The target is a CARDB domain-containing protein from Streptomyces carminius.

Target sequence: MWVSVEVTNQGGESASYEIEIRVTGPEGFNATVRATTNVLAPGEQASQAHTAMDMSGAPVPERAEVSIVSVTRAPS

Starting antibody Fv, with heavy (H:) and light (L:) chains each numbered sequentially: VH: EVQLVQSGPEVKKPGASIKVSCRASGYTSKFAIVTWVRQAPGQGLEWMGWIDTYDGKANSAQKFQGRVTMTTDTSTSTAYMEVRSLRSDDTAVYYCARDDQIIDPDPNPLYWGQGTLVTVSS VL: DIVMTQSPLSLPVTLGQPASISCRSSRGLPETNGYIGLNWFQQRPGQSPRRLIHNVSNRDSGVPDRFSGSGSRTDFTLKISRVEAEDVGVYYCMQMQHFPPTFGQGTKVEIK

Computed backbone of the complex, before any changes:
Amino acid sequence: MWVSVEVTNQGGESASYEIEIRVTGPEGFNATVRATTNVLAPGEQASQAHTAMDMSGAPVPERAEVSIVSVTRAPS
Amino acid sequence: EVQLVQSGPEVKKPGASIKVSCRASGYTSKFAIVTWVRQAPGQGLEWMGWIDTYDGKANSAQKFQGRVTMTTDTSTSTAYMEVRSLRSDDTAVYYCARDDQIIDPDPNPLYWGQGTLVTVSS
Amino acid sequence: DIVMTQSPLSLPVTLGQPASISCRSSRGLPETNGYIGLNWFQQRPGQSPRRLIHNVSNRDSGVPDRFSGSGSRTDFTLKISRVEAEDVGVYYCMQMQHFPPTFGQGTKVEIK
Repeated sequence: MWVSVEVTNQGGESASYEIEIRVTGPEGFNATVRATTNVLAPGEQASQAHTAMDMSGAPVPERAEVSIVSVTRAPS
Repeated sequence: EVQLVQSGPEVKKPGASIKVSCRASGYTSKFAIVTWVRQAPGQGLEWMGWIDTYDGKANSAQKFQGRVTMTTDTSTSTAYMEVRSLRSDDTAVYYCARDDQIIDPDPNPLYWGQGTLVTVSS
Repeated sequence: DIVMTQSPLSLPVTLGQPASISCRSSRGLPETNGYIGLNWFQQRPGQSPRRLIHNVSNRDSGVPDRFSGSGSRTDFTLKISRVEAEDVGVYYCMQMQHFPPTFGQGTKVEIK
């Protein structure tokens, strides 16, 4: 399963971001996306679809809930 | 640009084990998914399993569960795939593929190793 | 496991002419949050596989625009609008909508 992720650097310094996202479904689907951006200038945005690895073997749902587990900002 | 270099070809007897390595070099992401695929001589591609290189969690197709183990070593950017209790029908070229999890507006390429021929013969 | 069935298995094509490869799944591949886990791969003679298309129709980086994908649920198609000599090889569909991911049996494209 794939999940679209979008990050905007709203800070005043260039920075990169690490994102962890959990993707869940009503029948026990549970997957994680971990991804990083390149260095983003202030105001710059990056977006991409990423594979969500499901380790449960549960059915892929028609609707999945996407929740942010963590966002880590590294100023450069 | 990422390059994947796999370990060299091997000949094994039935009942033995094989551990194939897949080393990534060049610019690599902290987060990646490595997939293992095999191809018997003259046959199509067969998906074996995948591993998250960050946390080491893996899963494999049912036919391989119990005799395939996938691992990673982040200090060397190397993924490993071991097949135990080899049979003659495990003769194949084994490929690794790496998907770096980078949030970038350009589509991320999927990088492939050169393949490792494993021959199982009595 | 989901069986992916390709047609034809062998496809001789004249240079500069179109080619079309069908891929059918034994179960529906429903869309989830705008995504269908259906990919296309190319394997040139003597080479490792290369992903051409992901999510039914999205070309991977560096893939020429003469390659296009379409389809939904059980029926998917890869088209090459004008076959070039470098397009010789075996083409595979793969679903990753349902675990485990599974490949089709492959379609060998040759210049006649």

All structures and binding outcomes here are computed predictions, not measurements.

## Design 1: L:N33L

True or false: with L:N33L, the binder no longer binds as well as the starting design.

Prediction: False; it is expected to bind better. In CDR-L1, L:Asn33 touches target Ala64 and hydrogen bonds to its backbone. Leucine gives up that bond but nestles among Met1, Val23, Ala64 and Val66, a greasy patch that probably suits it better than an amide. Elsewhere, H:Asp99 gains a hydrogen bond to target Thr51, and L:His98 meets Val60. This design becomes the current lead.

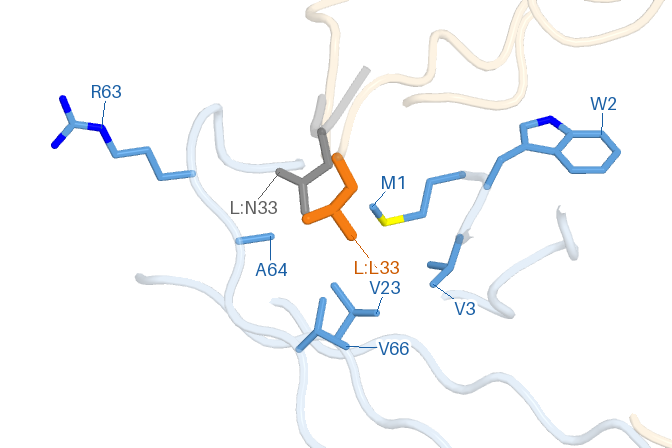
L:N33L near target Met1, Val23, Ala64 and Val66, with the old side chain gray, the new one orange and target residues blue. Only one of the repeated predictions is pictured each time, with dashes for its possible hydrogen bonds; the discussion ignores those that don't recur across predictions.

## Design 2: L:M96N

What binding outcome is expected for L:M96N relative to the current lead?

Prediction: Likely improved. This CDR-L3 position keeps its backbone hydrogen bond with target Met1 but loses the methionine's contact with Thr51. Meanwhile, L:Asn39 gains a hydrogen bond to target Trp2, and L:Arg51 settles against the same residue. The shorter side chain may let the light chain fit more closely around Trp2. The current lead now carries L:N33L+L:M96N.

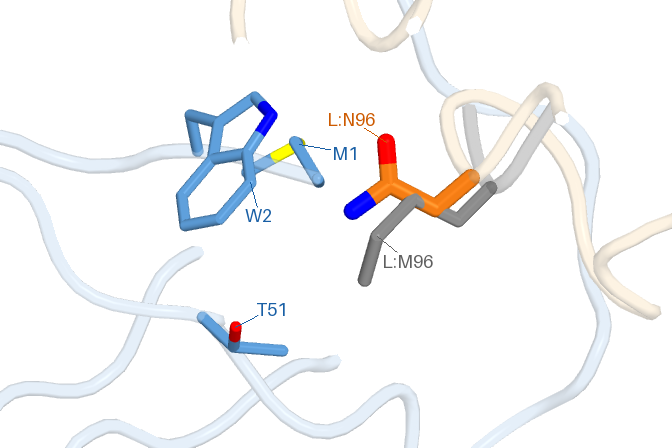
L:M96N with target Met1, Trp2 and Thr51.

## Design 3: H:K30V

Is H:K30V likely to make the binder stickier toward the target?

Prediction: No, likely unchanged. H:Lys30 in CDR-H1 forms a salt bridge with target Glu18, which the short, uncharged valine only grazes. The charge pair apparently contributes little, as is common when water competes for both partners. The substitution is not kept.

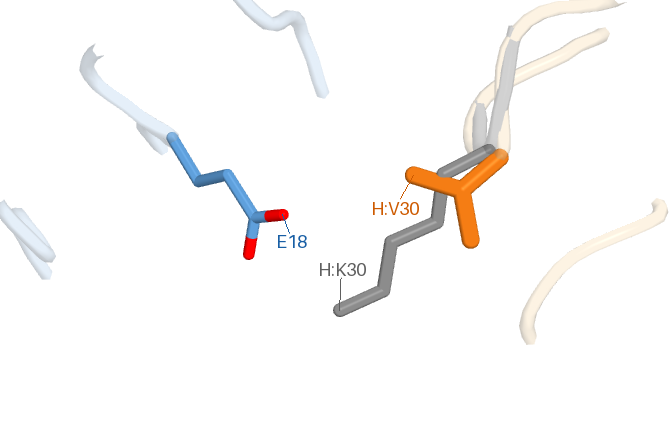
H:K30V beside target Glu18.

## Design 4: H:S29H

Should H:S29H be considered a gain-of-binding variant?

Prediction: No, the modelled effect is neutral. Serine and histidine alike make only glancing contact with target Thr36 from this CDR-H1 position. The larger ring seems to find nothing to grip, and the current lead stands.

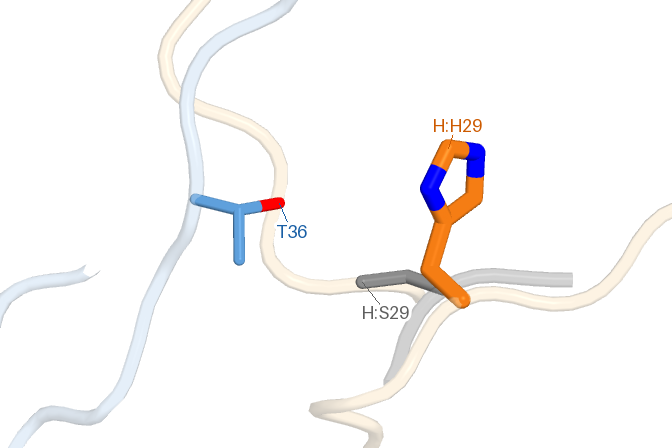
H:S29H beside target Thr36.

## Design 5: H:K57I

Is the H:K57I variant a stronger binder?

Prediction: No, it is expected to be weaker. H:Lys57 in CDR-H2 lightly brushes target Met53 and Met55. Isoleucine rests against Met55, as H:Trp50 now does, and H:Gln101 gains a hydrogen bond to His50. However, H:Ile33 and H:Asp99 lose target Thr51, and H:Asp52 loses Met53. The new hydrophobic contact may come at the price of a poorer central fit, and lysine stays.

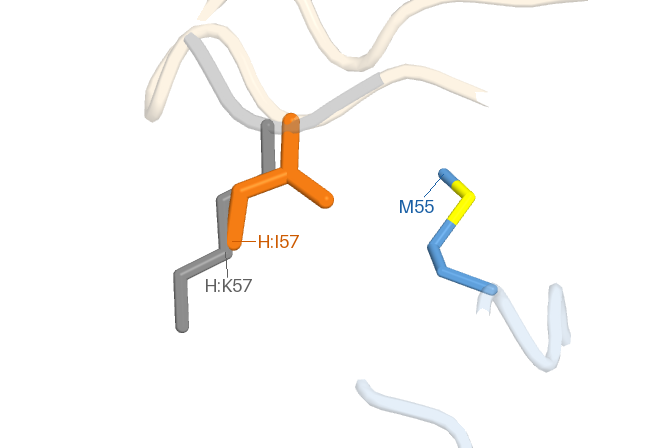
H:K57I beside target Met55.

## Design 6: L:L33N

Is the L:L33N variant likely to gain or lose affinity for the target?

Prediction: Likely to lose a great deal. Restoring asparagine removes leucine's packing against target Val23, Ala64 and Val66, leaving faint contacts with Met1, Trp2 and Val66. The heavy chain also loses contacts with target Thr51 and Met53. Leucine thus appears important even with L:Asn96 present, and it is retained.

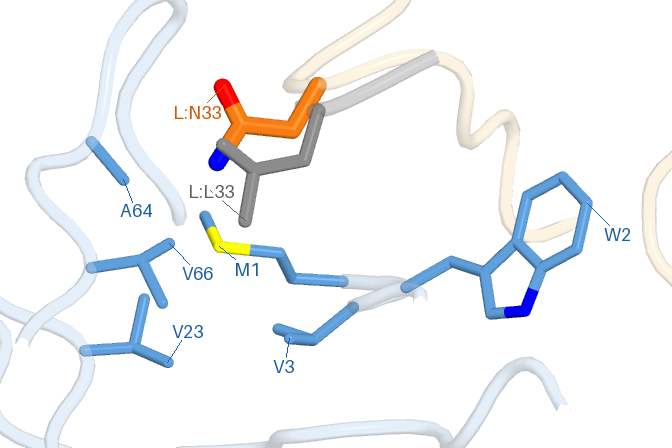
L:L33N among target Met1, Trp2, Val23, Ala64 and Val66.

## Design 7: H:Q101Y

True or false: with H:Q101Y, the binder no longer binds as well as the current lead.

Prediction: True, it is expected to bind less well. H:Gln101 in CDR-H3 lies against target Ala35 and hydrogen bonds to the backbones of Thr36 and Thr51. Tyrosine preserves these contacts and adds Val33, Arg34 and His50. Yet H:Ile33 and H:Asp99 lose target Thr51, and H:Asp52 loses Met53, suggesting that the ring displaces its neighbours. The current lead is unchanged.

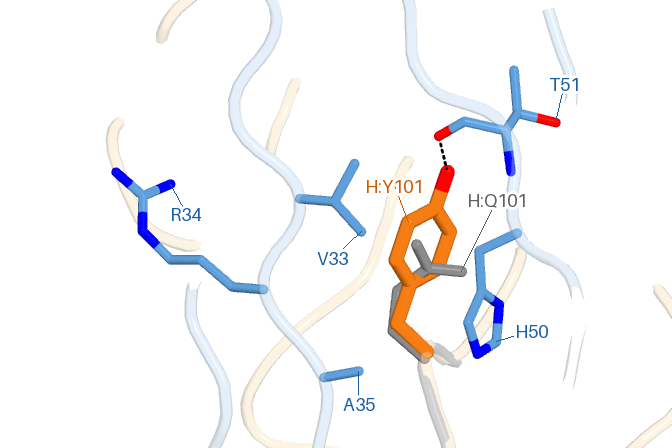
H:Q101Y with target Val33, Arg34, Ala35, His50 and Thr51.

## Design 8: H:D106P

What binding outcome is expected for H:D106P relative to the current lead?

Prediction: Likely severely impaired. H:Asp106 in CDR-H3 only skims target Gln48, but with proline the complex cannot be modelled with confidence. Contacts therefore offer no explanation. One possibility is that a rigid proline between H:Pro105 and H:Pro107 distorts the loop. Aspartate stays.

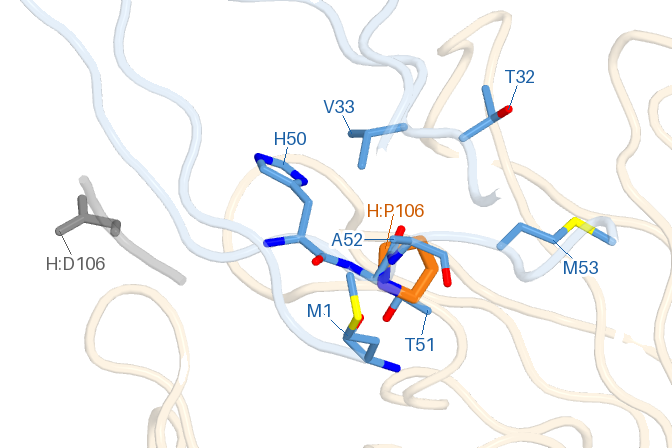
H:D106P laid onto the earlier design's pose, with target residues including Val33, His50, Thr51 and Met53.

## Design 9: H:I103F

Is H:I103F likely to make the binder stickier toward the target?

Prediction: No, likely less sticky. H:Ile103 in CDR-H3 sits among target Val5, Ala35, Thr36, Thr37, Ala46, Ser47 and His50, and shares a backbone hydrogen bond with Thr36. Phenylalanine reaches Ile19 and Gln48 but loses Ala35 and that bond, while H:Phe31 also loses Thr36. New contacts between the loop and target Gln48 do not compensate. The ring may be too large for the pocket, and isoleucine is kept.

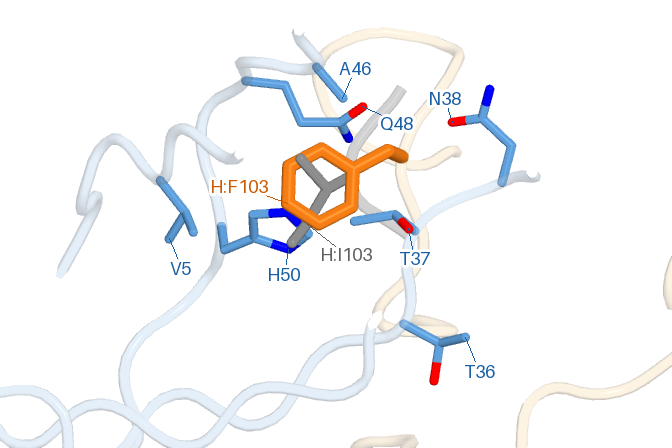
H:I103F among target Val5, Thr36, Thr37, Ala46, Gln48 and His50.

## Design 10: H:D99G

Should H:D99G be considered a gain-of-binding variant?

Prediction: No, the modelled loss of binding is large. H:Asp99, at the base of CDR-H3, hydrogen bonds to target Thr51. Glycine has no side chain to do this and may also loosen the loop. No reliable bound arrangement emerges, so the cause remains uncertain. The substitution is dropped.

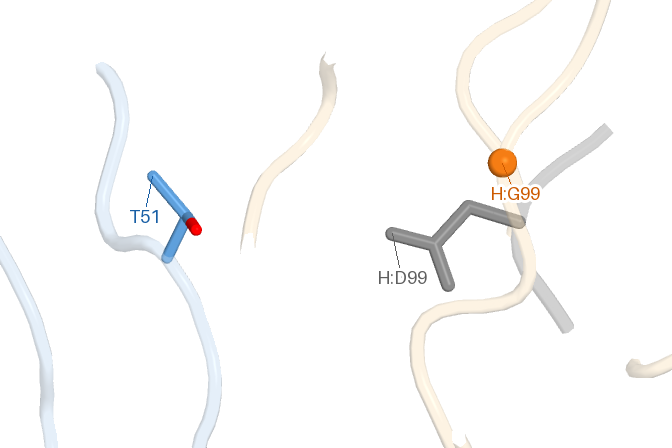
H:D99G beside target Thr51.

## Design 11: H:I102Y

Is the H:I102Y variant a stronger binder?

Prediction: No, it is expected to be weaker. H:Ile102 in CDR-H3 has only slight contact with target Thr36, Asn38, Gln48 and His50. Tyrosine leans on Thr36, and both its backbone and H:Gln101 hydrogen bond to His50. In exchange, H:Ile33, H:Asp99 and H:Gln101 all lose their hold on target Thr51. That appears to be a poor trade, and the current lead stands.

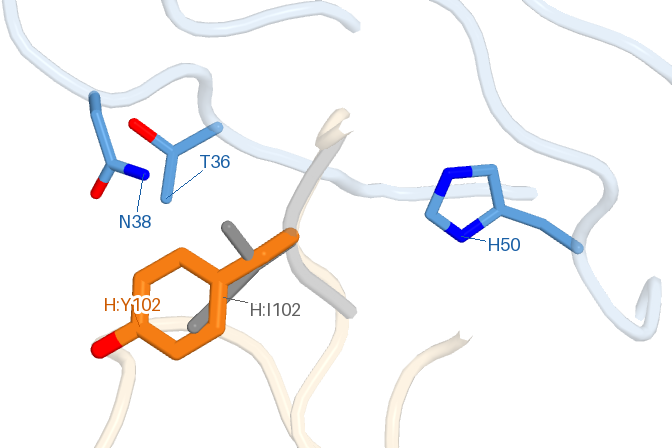
H:I102Y with target Thr36, Asn38 and His50.

## Design 12: H:Y54F

Is the H:Y54F variant likely to gain or lose affinity for the target?

Prediction: Likely neither; affinity probably holds. Both rings lie against target Arg34 from CDR-H2. Aromatic faces pair well with arginine, and the hydroxyl seems dispensable here. With no advantage to the change, tyrosine stays.

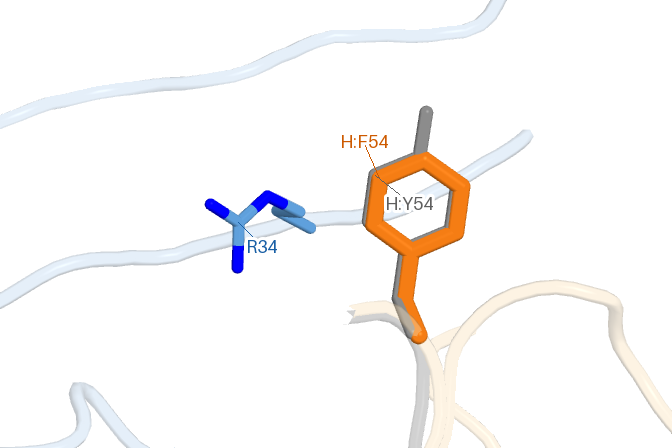
H:Y54F beside target Arg34.

## Design 13: H:P107H

True or false: with H:P107H, the binder no longer binds as well as the current lead.

Prediction: False; it is expected to bind about as well. H:Pro107 in CDR-H3 hardly meets target Gln48, whereas histidine hydrogen bonds to it through its backbone. H:Asn108 gains contacts with target Gln48 and Ala49, and L:Pro30 with Glu62, while H:Asp55 loses its packing on Arg34. These changes seem to cancel, and the substitution is not carried forward.

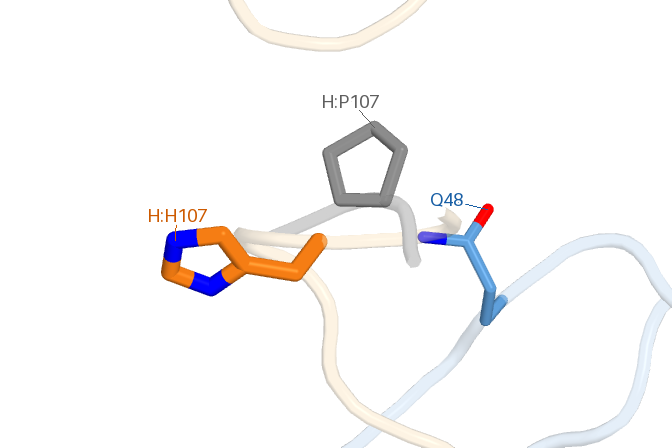
H:P107H beside target Gln48.

## Design 14: L:L33R

What binding outcome is expected for L:L33R relative to the current lead?

Prediction: Likely much impaired. Arginine rests against target Met1 and abandons leucine's contacts with Val23, Ala64 and Val66. H:Ile33 and H:Trp50 also lose target Thr51, and H:Asp52 loses Met53. As with asparagine, a polar group seems ill suited to this hydrophobic patch. Leucine remains.

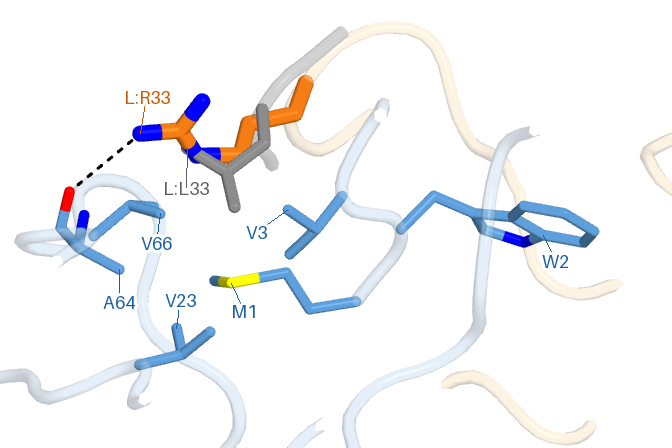
L:L33R among target Met1, Val23, Ala64 and Val66.

## Design 15: H:D104F

Is H:D104F likely to make the binder stickier toward the target?

Prediction: No, likely far less sticky. H:Asp104 in CDR-H3 hydrogen bonds to target Asn38 and, through its backbone, to Gln48. Phenylalanine merely rests on Asn38, and both bonds disappear, along with some heavy-chain contacts to Thr51 and Arg34. This polar spot probably needs a hydrogen-bonding partner, and aspartate is kept.

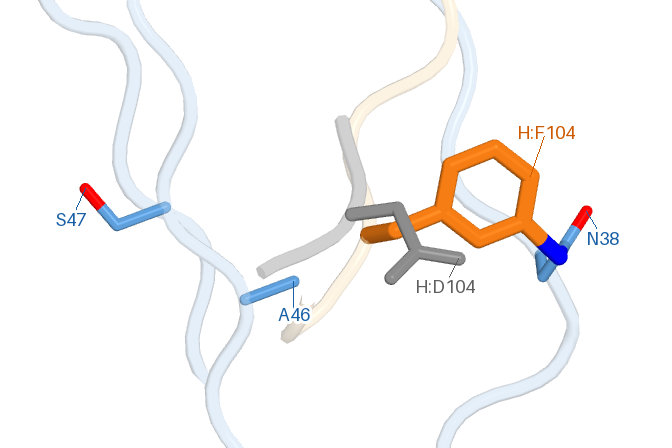
H:D104F with target Asn38, Ala46 and Ser47.

## Design 16: H:Q101S

Should H:Q101S be considered a gain-of-binding variant?

Prediction: No, the modelled binding falls sharply. Serine keeps the contacts with target Ala35 and Thr36 but hydrogen bonds to the backbone of Arg34 instead of Thr51. H:Ile103 loses its packing on target His50, and L:Asn39 and L:Arg51 lose their added contacts with Trp2. Together with the tyrosine result, this suggests that glutamine offers reach without excess bulk. It stays.

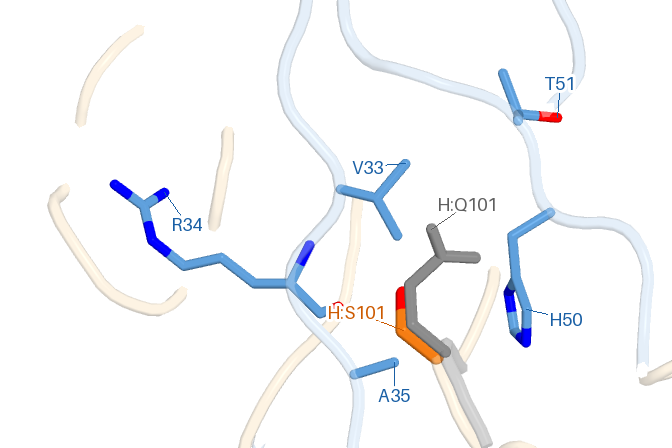
H:Q101S with target Arg34, Ala35, His50 and Thr51.

## Design 17: H:D52Y

Is the H:D52Y variant a stronger binder?

Prediction: No, it is expected to be weaker. H:Asp52 in CDR-H2 forms a salt bridge with target Arg34 and touches Met53. Tyrosine keeps Met53 but trades the bridge for a hydrogen bond to the Thr32 backbone. H:Asp55 also loses packing on target Arg34, and H:Gln101 its bond to Thr51. Lost charge and added bulk may both contribute. The current lead is unchanged.

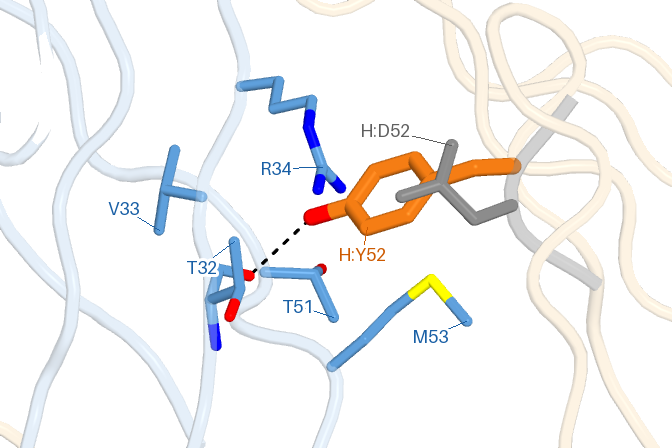
H:D52Y with target Thr32, Arg34, Thr51 and Met53.

## Design 18: H:K30Y

Is the H:K30Y variant likely to gain or lose affinity for the target?

Prediction: Likely to lose substantially. Tyrosine gives up the salt bridge with target Glu18 and finds no lasting contact of its own. Valine lost the same bridge harmlessly, so that alone cannot explain the drop. The ring might disturb CDR-H1, but the contacts do not show this. Lysine is retained.

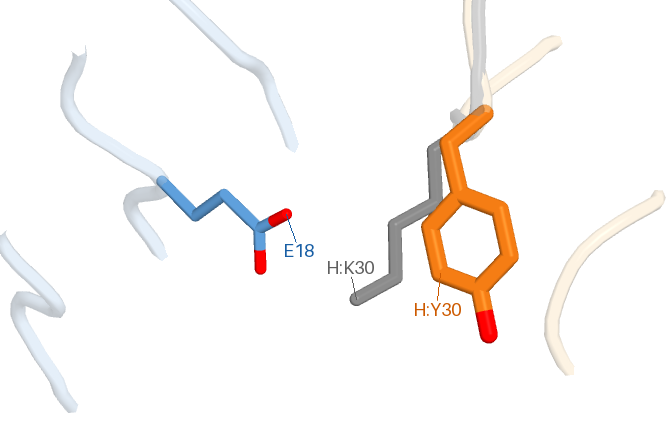
H:K30Y beside target Glu18.

## What this target wants from a binder

The best design overall is Design 2, carrying L:N33L+L:M96N. It is predicted to bind far better than the starting design, with a confidently modelled interface.

Final sequence: VH: EVQLVQSGPEVKKPGASIKVSCRASGYTSKFAIVTWVRQAPGQGLEWMGWIDTYDGKANSAQKFQGRVTMTTDTSTSTAYMEVRSLRSDDTAVYYCARDDQIIDPDPNPLYWGQGTLVTVSS VL: DIVMTQSPLSLPVTLGQPASISCRSSRGLPETLGYIGLNWFQQRPGQSPRRLIHNVSNRDSGVPDRFSGSGSRTDFTLKISRVEAEDVGVYYCMQNQHFPPTFGQGTKVEIK

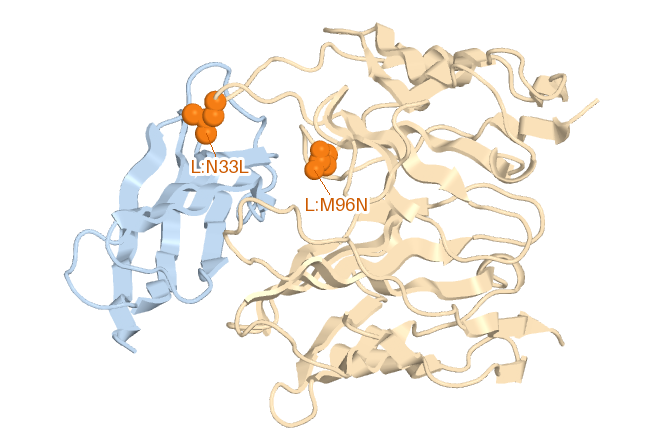
The whole final complex, with the target pale blue, the binder pale orange and the side chains that differ from the start as orange spheres.

On the light chain, the predictions favor hydrophobic L:Leu33 against target Val23, Ala64 and Val66, and disfavor asparagine or arginine there. They prefer the compact, polar L:Asn96 to methionine, a change accompanied by closer contact with target Trp2.

On the heavy chain, they favor aliphatic H:Ile103 in the pocket around target Val5 and Ala46, supported by hydrogen bonds from H:Asp99 to Thr51, H:Gln101 to the Thr36 and Thr51 backbones, and H:Asp104 to Asn38 and Gln48. Target Arg34 appears well served by acidic H:Asp52, with H:Asp55 and either aromatic ring at H:54 alongside. The salt bridge to target Glu18 seems optional, and H:29 and H:107 tolerate histidine without benefit.

The predictions argue against introducing aromatic rings at H:30, H:52 or H:101 through H:104, and against glycine at H:99, serine at H:101, proline at H:106 and isoleucine at H:57. Above all, they favor preserving the fit around target Thr51 and Met53, since several weaker designs gain new contacts while losing their hold there.